# Editing a minibinder against a fungal phosphatase domain

The target is an Agaricomycetes Swiss Army Knife protein DSP-PTPase phosphatase domain-containing protein, possibly just one domain of it: MSTGWLQWDQETKFVSPGHKLYRSSAPSYAGSDSTQKLTETAVQYLQTQGIDSVISFNQVPYNATEMQLLKDAKISYLHLPVMDYTAATIQQLRSAIAFYKDPKHKATLVHCGFGWGRTGTGVTAIQLDATQGANPPESEWKSVNHVEESVQVAVLKQLKSELQKA

The starting binder has 67 residues: VSEKFKELYKAEIGKNSSKIGIFPESMDEIDPDSPAFQAYIESLLELSDKGIIYLSPEFIEELKKLR

Modelled complex:
């Protein structure tokens, strides 16, 4: 049965206590950010997983109908648009971290278009924050979390440095 | 948040949502002091400062007041 969520996985390591973290593609992803389509079936799947919040980094926002589906399901939606093959900025990553750690949010889905580069950058940022910059080790950013572009690695190195100096 | 901020935000979302993103809460329910909202505000100012997005001067002024 297709839920529309490709690349679906739960991140269980290096997460903030009390805050579950999931990752995926955009719903109905079919080759570009413009193929994003949130269906009732996709939302029902989020509900079965206990998702109460979504952070998306792909450039295409959910339209009014899709946002209403999330609202009706009591799922908060933060959109932080990042062009494909580029990096979220430090402040966008800090916004994602703060949203994930909001006391109202117990289980957050992070996605972009395909679910790798931009998503992996966001997931890695959340994990670095949860471990004060210690984990995941840089050797795992690409191999485990699917960070893709050198500019994405660069912003994560900067974030890690800032977290370790705090 | 002020009524002026709500009006300006709605206008910016209507023309720029693919560039400025979306913060999920109703403008009537937003806690302007929440860490999540403050971080979102800072991300908009950062994108504007870097020339990545263009925000009206009036909206920038309102964002800075919320810091």
């Amino acid at each position: 049965m297709s839920t529309g969520w490709l690349q679906w996985d739960q991140e269980t390591k290096f997460v903030s206590p009390g805050h579950k973290l999931y990752r995926s593609s955009a719903p109905s992803y079919a080759g570009s950010d413009s193929t994003q389509k949130l269906t009732e079936t996709a939302v029902q799947y989020l509900q079965t997983q206990g998702i109460d919040s979504v952070i998306s980094f792909n450039q295409v926002p959910y339209n009014a109908t899709e946002m209403q589906l999330l609202k009706d399901a009591k799922i908060s939606y933060l959109h932080l648009p990042v062009m494909d093959y580029t990096a979220a900025t430090i402040q966008q990553l800090r916004s994602a971290i703060a949203f994930y750690k909001d006391p109202k949010h117990k289980a957050t889905l992070v996605h972009c278009g395909f679910g790798w580069g931009r998503t992996g950058t966001g997931v890695t940022a959340i994990q670095l924050d949860a471990t004060q910059g210690a984990n995941p080790p840089e050797s795992e950013w690409k191999s485990v979390n699917h960070v893709e572009e050198s500019v994405q690695v660069a912003v994560l190195k900067q974030l890690k440095s800032e977290l370790q100096k705090a | 948040v002020s009524e002026k901020f709500k009006e300006l935000y709605k206008a910016e979302i209507g023309k720029n949502s693919s560039k400025i993103g979306i913060f999920p809460e109703s403008m009537d329910e937003i806690d302007p002091d929440s860490p999540a909202f403050q971080a979102y505000i800072e991300s908009l100012l950062e994108l504007s400062d870097k020339g990545i997005i263009y925000l009206s001067p009036e909206f920038i002024e309102e964002l800075k007041k919320l810091r």

The site centres on a target strand, S76 to L80, flanked by loops and by helices carrying M67 to K71 and Q91 to F99. None of these binders has been made or tested; all structures and outcomes are computed.

Each variant is built from and compared with the reference, the best design so far. Edited positions belong to the binder, and target residues are labelled as such.

## 1. I22V+F23Y

Problem: The start has no dependable pose, so its contacts are unknown. What does I22V+F23Y, in the binder's strand, do?

Solution: It ranks lower. The pose stays uncertain, leaving no contacts to explain why.

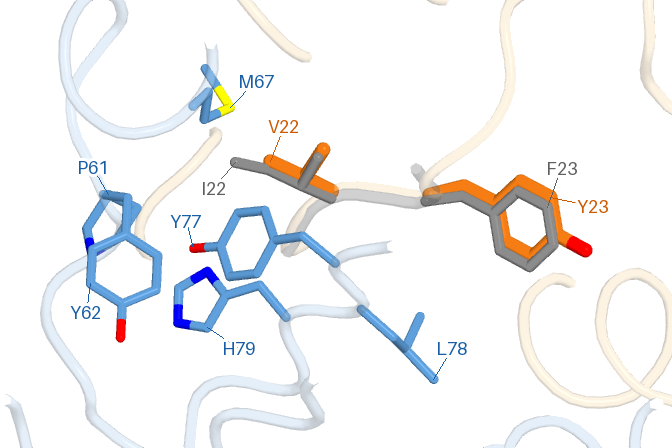
I22V+F23Y near target Y77, L78 and H79, with old side chains gray, new ones orange and target residues blue. Throughout, dashed lines are the polar contacts of just the one model drawn; the text goes by what most predictions agree on, which may be fewer bonds.

## 2. I20F+I22F

Problem: With contacts still unknown, how does I20F+I22F fare, placing rings in the first helix and the strand?

Solution: Computed binding goes down, again without an interpretable pose.

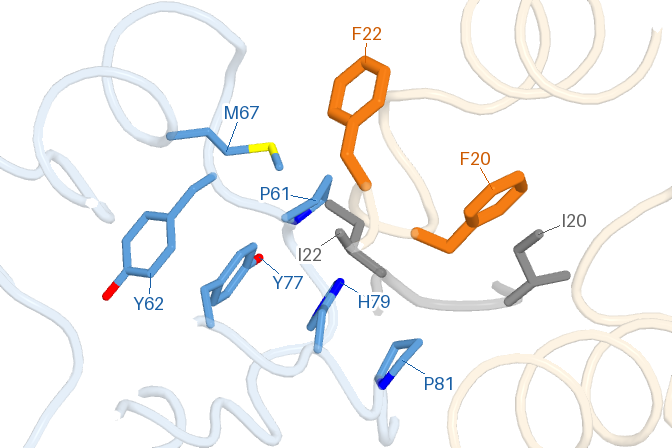
I20F+I22F near target Y77, H79 and P81.

## 3. P24M

Problem: P24M replaces a strand proline whose partners are unknown. What follows?

Solution: The variant ranks far higher and becomes the reference. M24 rests against target M67, K71 and Y77 and forms a backbone hydrogen bond with Y77. Unlike proline, methionine has a backbone NH, which probably aids strand pairing while its flexible side chain covers a hydrophobic patch.

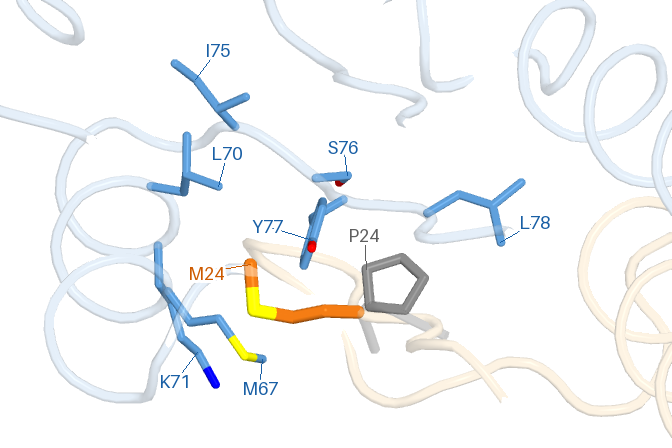
P24M near target M67, K71 and Y77.

## 4. G21L+E25R

Problem: Loop residue G21 grazes target H79 and P81. E25, also in a loop, hydrogen-bonds to target S76 and H105, touches K104 and lies near the like-charged D102. What does G21L+E25R do?

Solution: Computed binding drops sharply, and the pose becomes uncertain. Lost glycine flexibility or lost glutamate hydrogen bonds could be responsible.

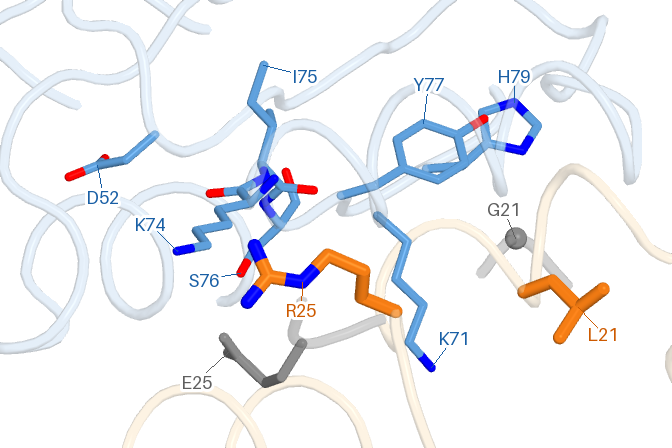
G21L+E25R overlaid on the reference pose, near target S76 and H79.

## 5. S26Q+Y40S

Problem: Loop residue S26 nestles against target K74 and I75, hydrogen-bonding to S76 and the K74 backbone. Y40, in the second helix, touches target L78. How does S26Q+Y40S rank?

Solution: Far lower, with no reliable placement. Glutamine may be too long for serine's bonds, though removing the tyrosine ring could also matter.

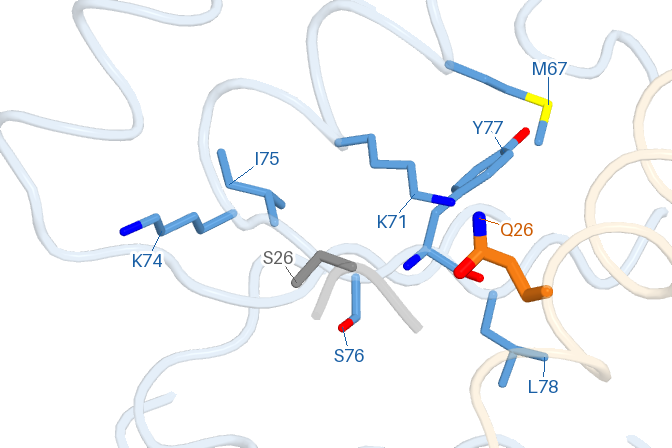
S26Q overlaid on the reference pose, near target K74 and S76.

## 6. E25F

Problem: E25F removes both the charge near target D102 and the group bonding to target S76 and H105. How does the trade come out?

Solution: It is predicted to destabilize the complex greatly. F25 lies against target F99, D102, K104 and H105, while binder M27 leaves target K74. Packing apparently cannot replace the hydrogen bonds.

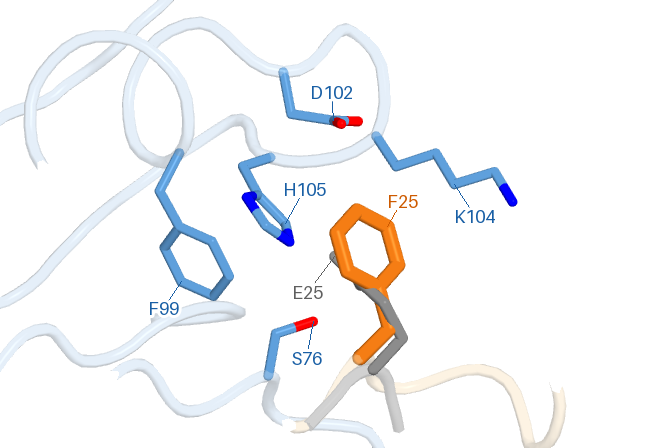
E25F near target F99, D102 and H105.

## 7. S43E+E46K

Problem: In the second helix, S43 touches target Q91 and Q92, while E46 touches target Q91 and hydrogen-bonds to T89. What does S43E+E46K do?

Solution: Computed binding goes up, and both edits carry forward. E43 takes over the bond to target T89 and touches Q91 and Q92, while K46 only skims Q91. Binder A36 gains a backbone hydrogen bond to target S95, though binder Y40 leaves target L78. Position 43 may be the better place for glutamate, but neither edit is isolated.

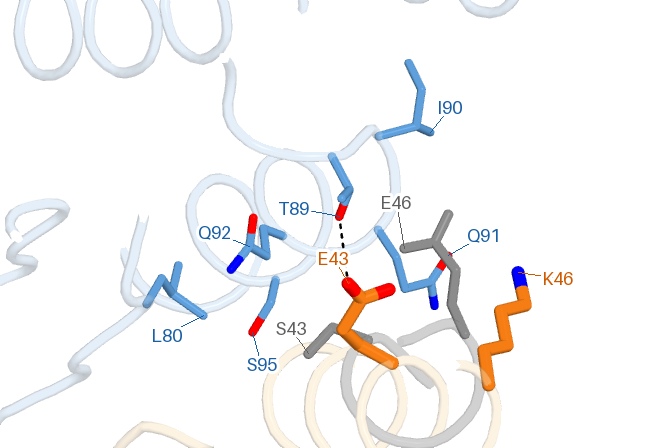
S43E+E46K near target T89, Q91 and Q92.

## 8. A39F+E43S

Problem: On that helix, A39 meets target R94 and S95, and E43 bonds to target T89. Where does A39F+E43S rank?

Solution: Lower. F39 keeps alanine's partners, but S43 reaches only target Q91, and binder S26 loses its bond to target K74. These losses may outweigh a new salt bridge between binder E25 and target K104.

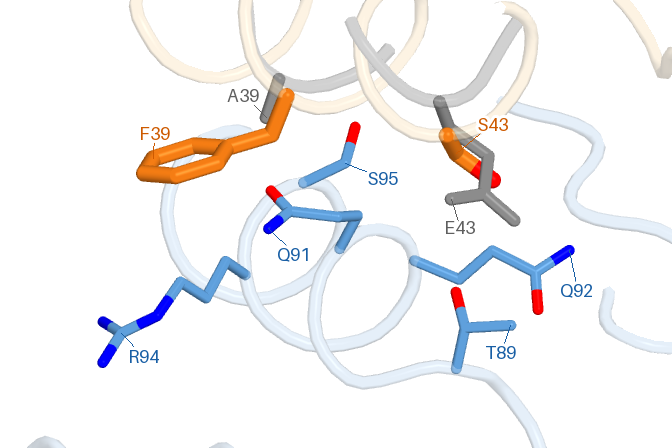
A39F+E43S near target T89, Q91 and R94.

## 9. A39F

Problem: What about A39F alone, enlarging the side chain against target R94 and S95?

Solution: Computed binding falls steeply, and no trustworthy pose emerges. Contacts cannot explain why this fares worse than the preceding pair.

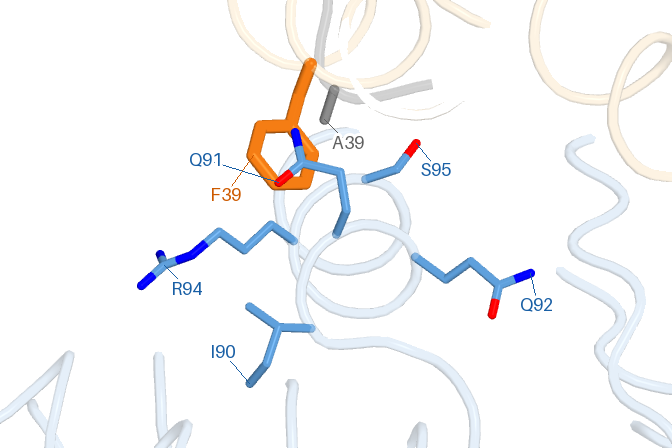
A39F overlaid on the reference pose, near target R94 and S95.

## 10. E25Y+E43T

Problem: E25Y+E43T replaces the glutamates bonded to target S76 and T89, respectively. What happens?

Solution: The variant ranks far lower, its placement unresolved. Losing either hydrogen bond could contribute.

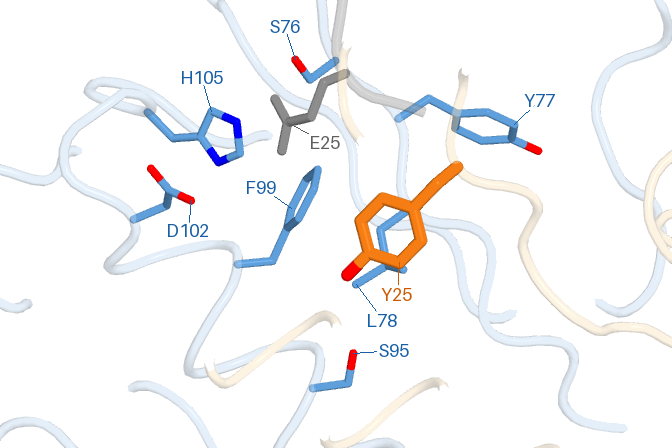
E25Y overlaid on the reference pose, near target S76 and H105.

## 11. S17T+S26Y

Problem: S17, in the first helix, touches target P61, and S26 bonds to target K74 and S76. How does S17T+S26Y fare?

Solution: It is predicted to destabilize the complex strongly. T17 only brushes target P61. Y26 keeps its packing and its backbone bond to target S76 but loses both of serine's side-chain bonds, a plausible cause.

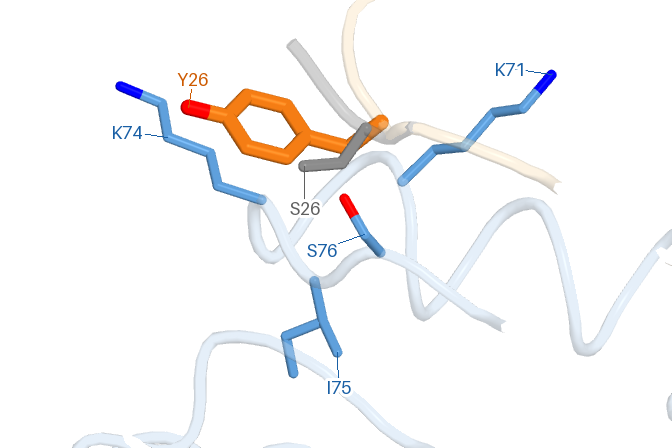
S26Y near target K74, I75 and S76.

## 12. S26F+E42D

Problem: S26F+E42D changes that same serine and shortens a second-helix glutamate that grazes target Q91. What results?

Solution: Computed binding goes far down. D42 keeps the faint contact, while F26 loses the same bonds as Y26, again suggesting that serine's small, hydroxyl-bearing side chain matters.

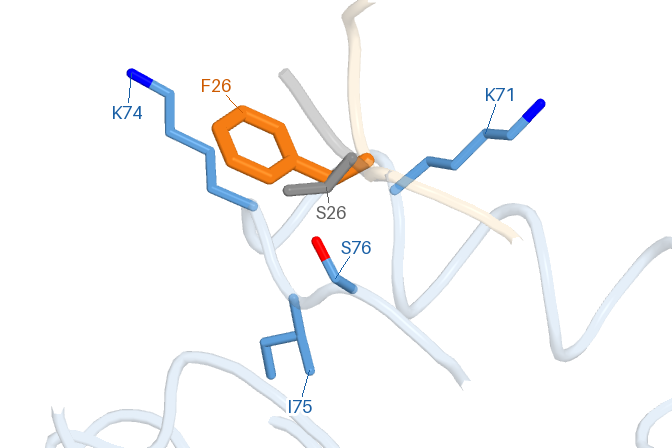
S26F near target K74, I75 and S76.

## 13. I22W+P35W

Problem: I22 lies against target M67, Y77 and H79, pairing backbones with H79. P35, in the second helix, skims target A98. What does I22W+P35W do?

Solution: It ranks far lower, without a credible pose. Either tryptophan may be too bulky.

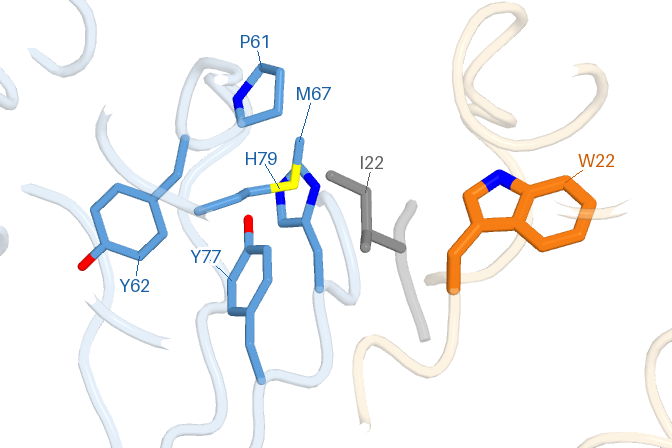
I22W near target M67, Y77 and H79.

## 14. M24I+A36K

Problem: M24 covers target M67, K71 and Y77. A36 touches target A98 and F99 and bonds through its backbone to S95. How does M24I+A36K compare?

Solution: Computed binding plunges, and the pose is uncertain. Branched isoleucine may fit poorly, or lysine may crowd alanine's space.

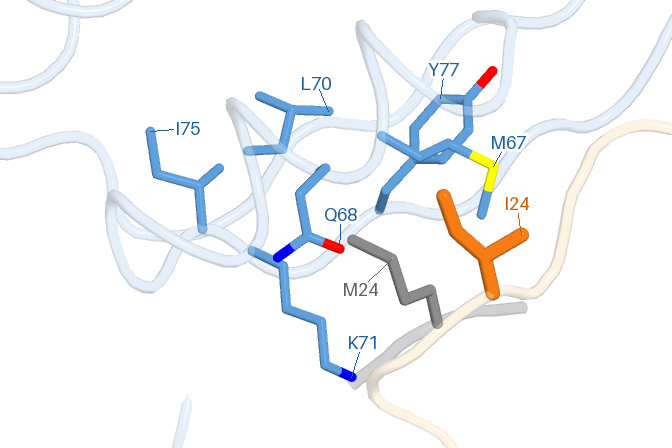
M24I overlaid on the reference pose, near target M67 and Y77.

## 15. M27E+A39F

Problem: Loop residue M27 touches target K74, and A39 meets target R94 and S95. What does M27E+A39F do?

Solution: It is predicted to stabilize the complex and becomes the reference. E27 adds a salt bridge to target K74, while F39 keeps alanine's partners. Since A39F alone ranks far lower on the same background, M27E makes the difference, probably through that charge pair.

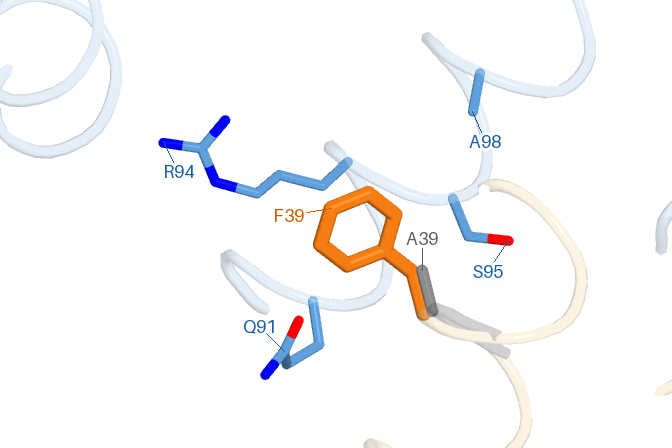
A39F near target R94 and S95.

## 16. S26L+A36H

Problem: S26 bonds to target K74 and S76, and A36 sits against target A98 and F99. Where does S26L+A36H rank?

Solution: Far lower, with no dependable pose. Leucine's lack of a hydroxyl and histidine's bulk are both possible causes.

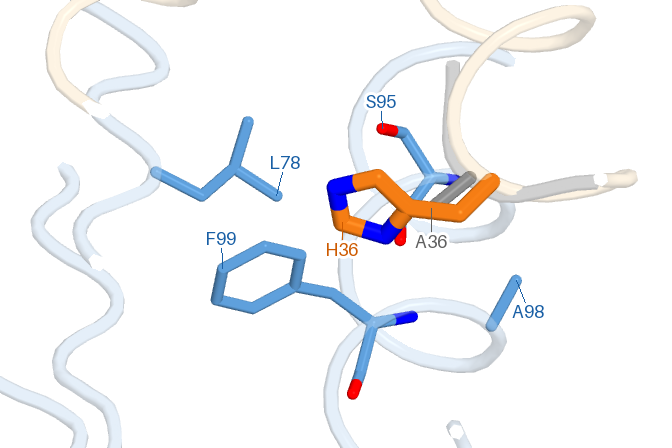
A36H overlaid on the reference pose, near target A98 and F99.

## 17. I20T+E25D

Problem: I20 brushes target P81, and E25 bonds to target S76 and H105. What follows from I20T+E25D?

Solution: Computed binding goes down sharply. The binder shifts, with D25 grazing target M67, T20 grazing target Q92, and binder I22 trading target M67 and Y77 for L80 and S95. Aspartate may be too short for glutamate's bonds, although I20T could contribute.

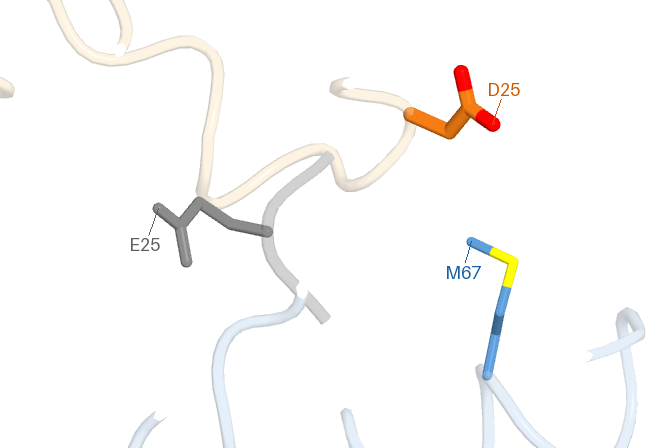
E25D near target M67, with the reference overlaid on the variant's pose.

## 18. S18Y+F39H

Problem: S18, in the first helix, lightly touches target Q59, P61 and P81, while F39 rests on target R94 and S95. How does S18Y+F39H compare?

Solution: It ranks about level, so the reference stays. Y18 lies against target Q59 and P61, its backbone bonding to Q59. H39 keeps phenylalanine's partners and, like binder K46, gains a hydrogen bond to target Q91. The contacts do not explain the lack of gain.

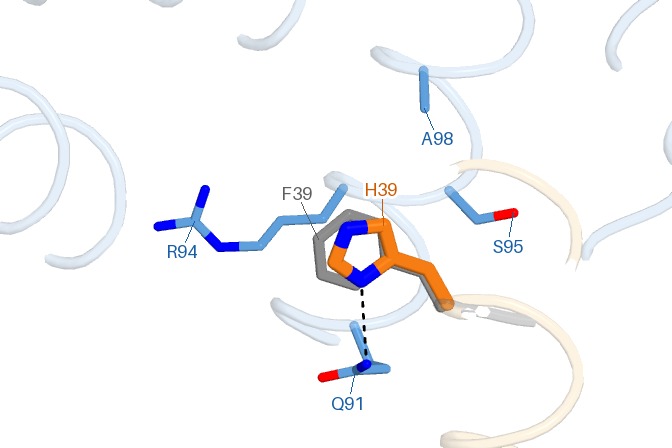
F39H near target Q91, R94 and S95.

## What the target wants

The best design carries P24M+M27E+A39F+S43E+E46K and ranks far higher than the start: VSEKFKELYKAEIGKNSSKIGIFMESEDEIDPDSPAFQFYIEELLKLSDKGIIYLSPEFIEELKKLR

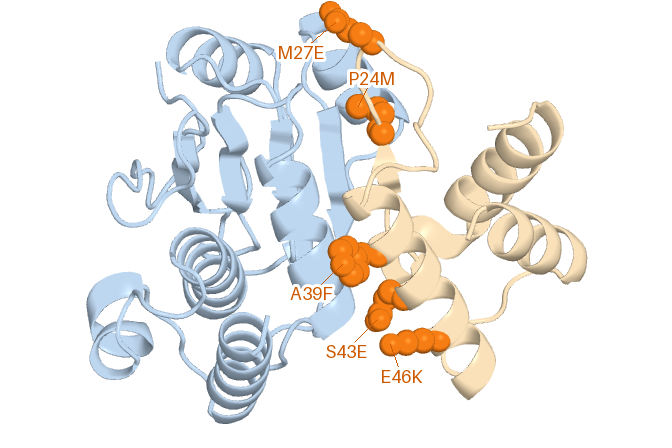
The final complex, with the target pale blue, the binder pale orange and side chains differing from the start as orange spheres.

The predictions favor a binder strand that pairs with target Y77 and H79 and presents hydrophobic side chains: I22 and M24 toward target M67 and Y77, and F23 toward target L78 and F99. In the following loop they favor polar residues, with E25 and S26 hydrogen-bonding around target S76, and E27 pairing with target K74.

Along the second helix, the favored design sets small A36 against target A98 and F99, and E43 within bonding reach of target T89. A ring at binder position 39 depends on context, faring well only alongside E27.

The predictions disfavor proline at binder position 24 and every replacement tried for E25 or S26. Bulky residues at 22 and 36 also look risky, though most of these warnings rest on paired edits.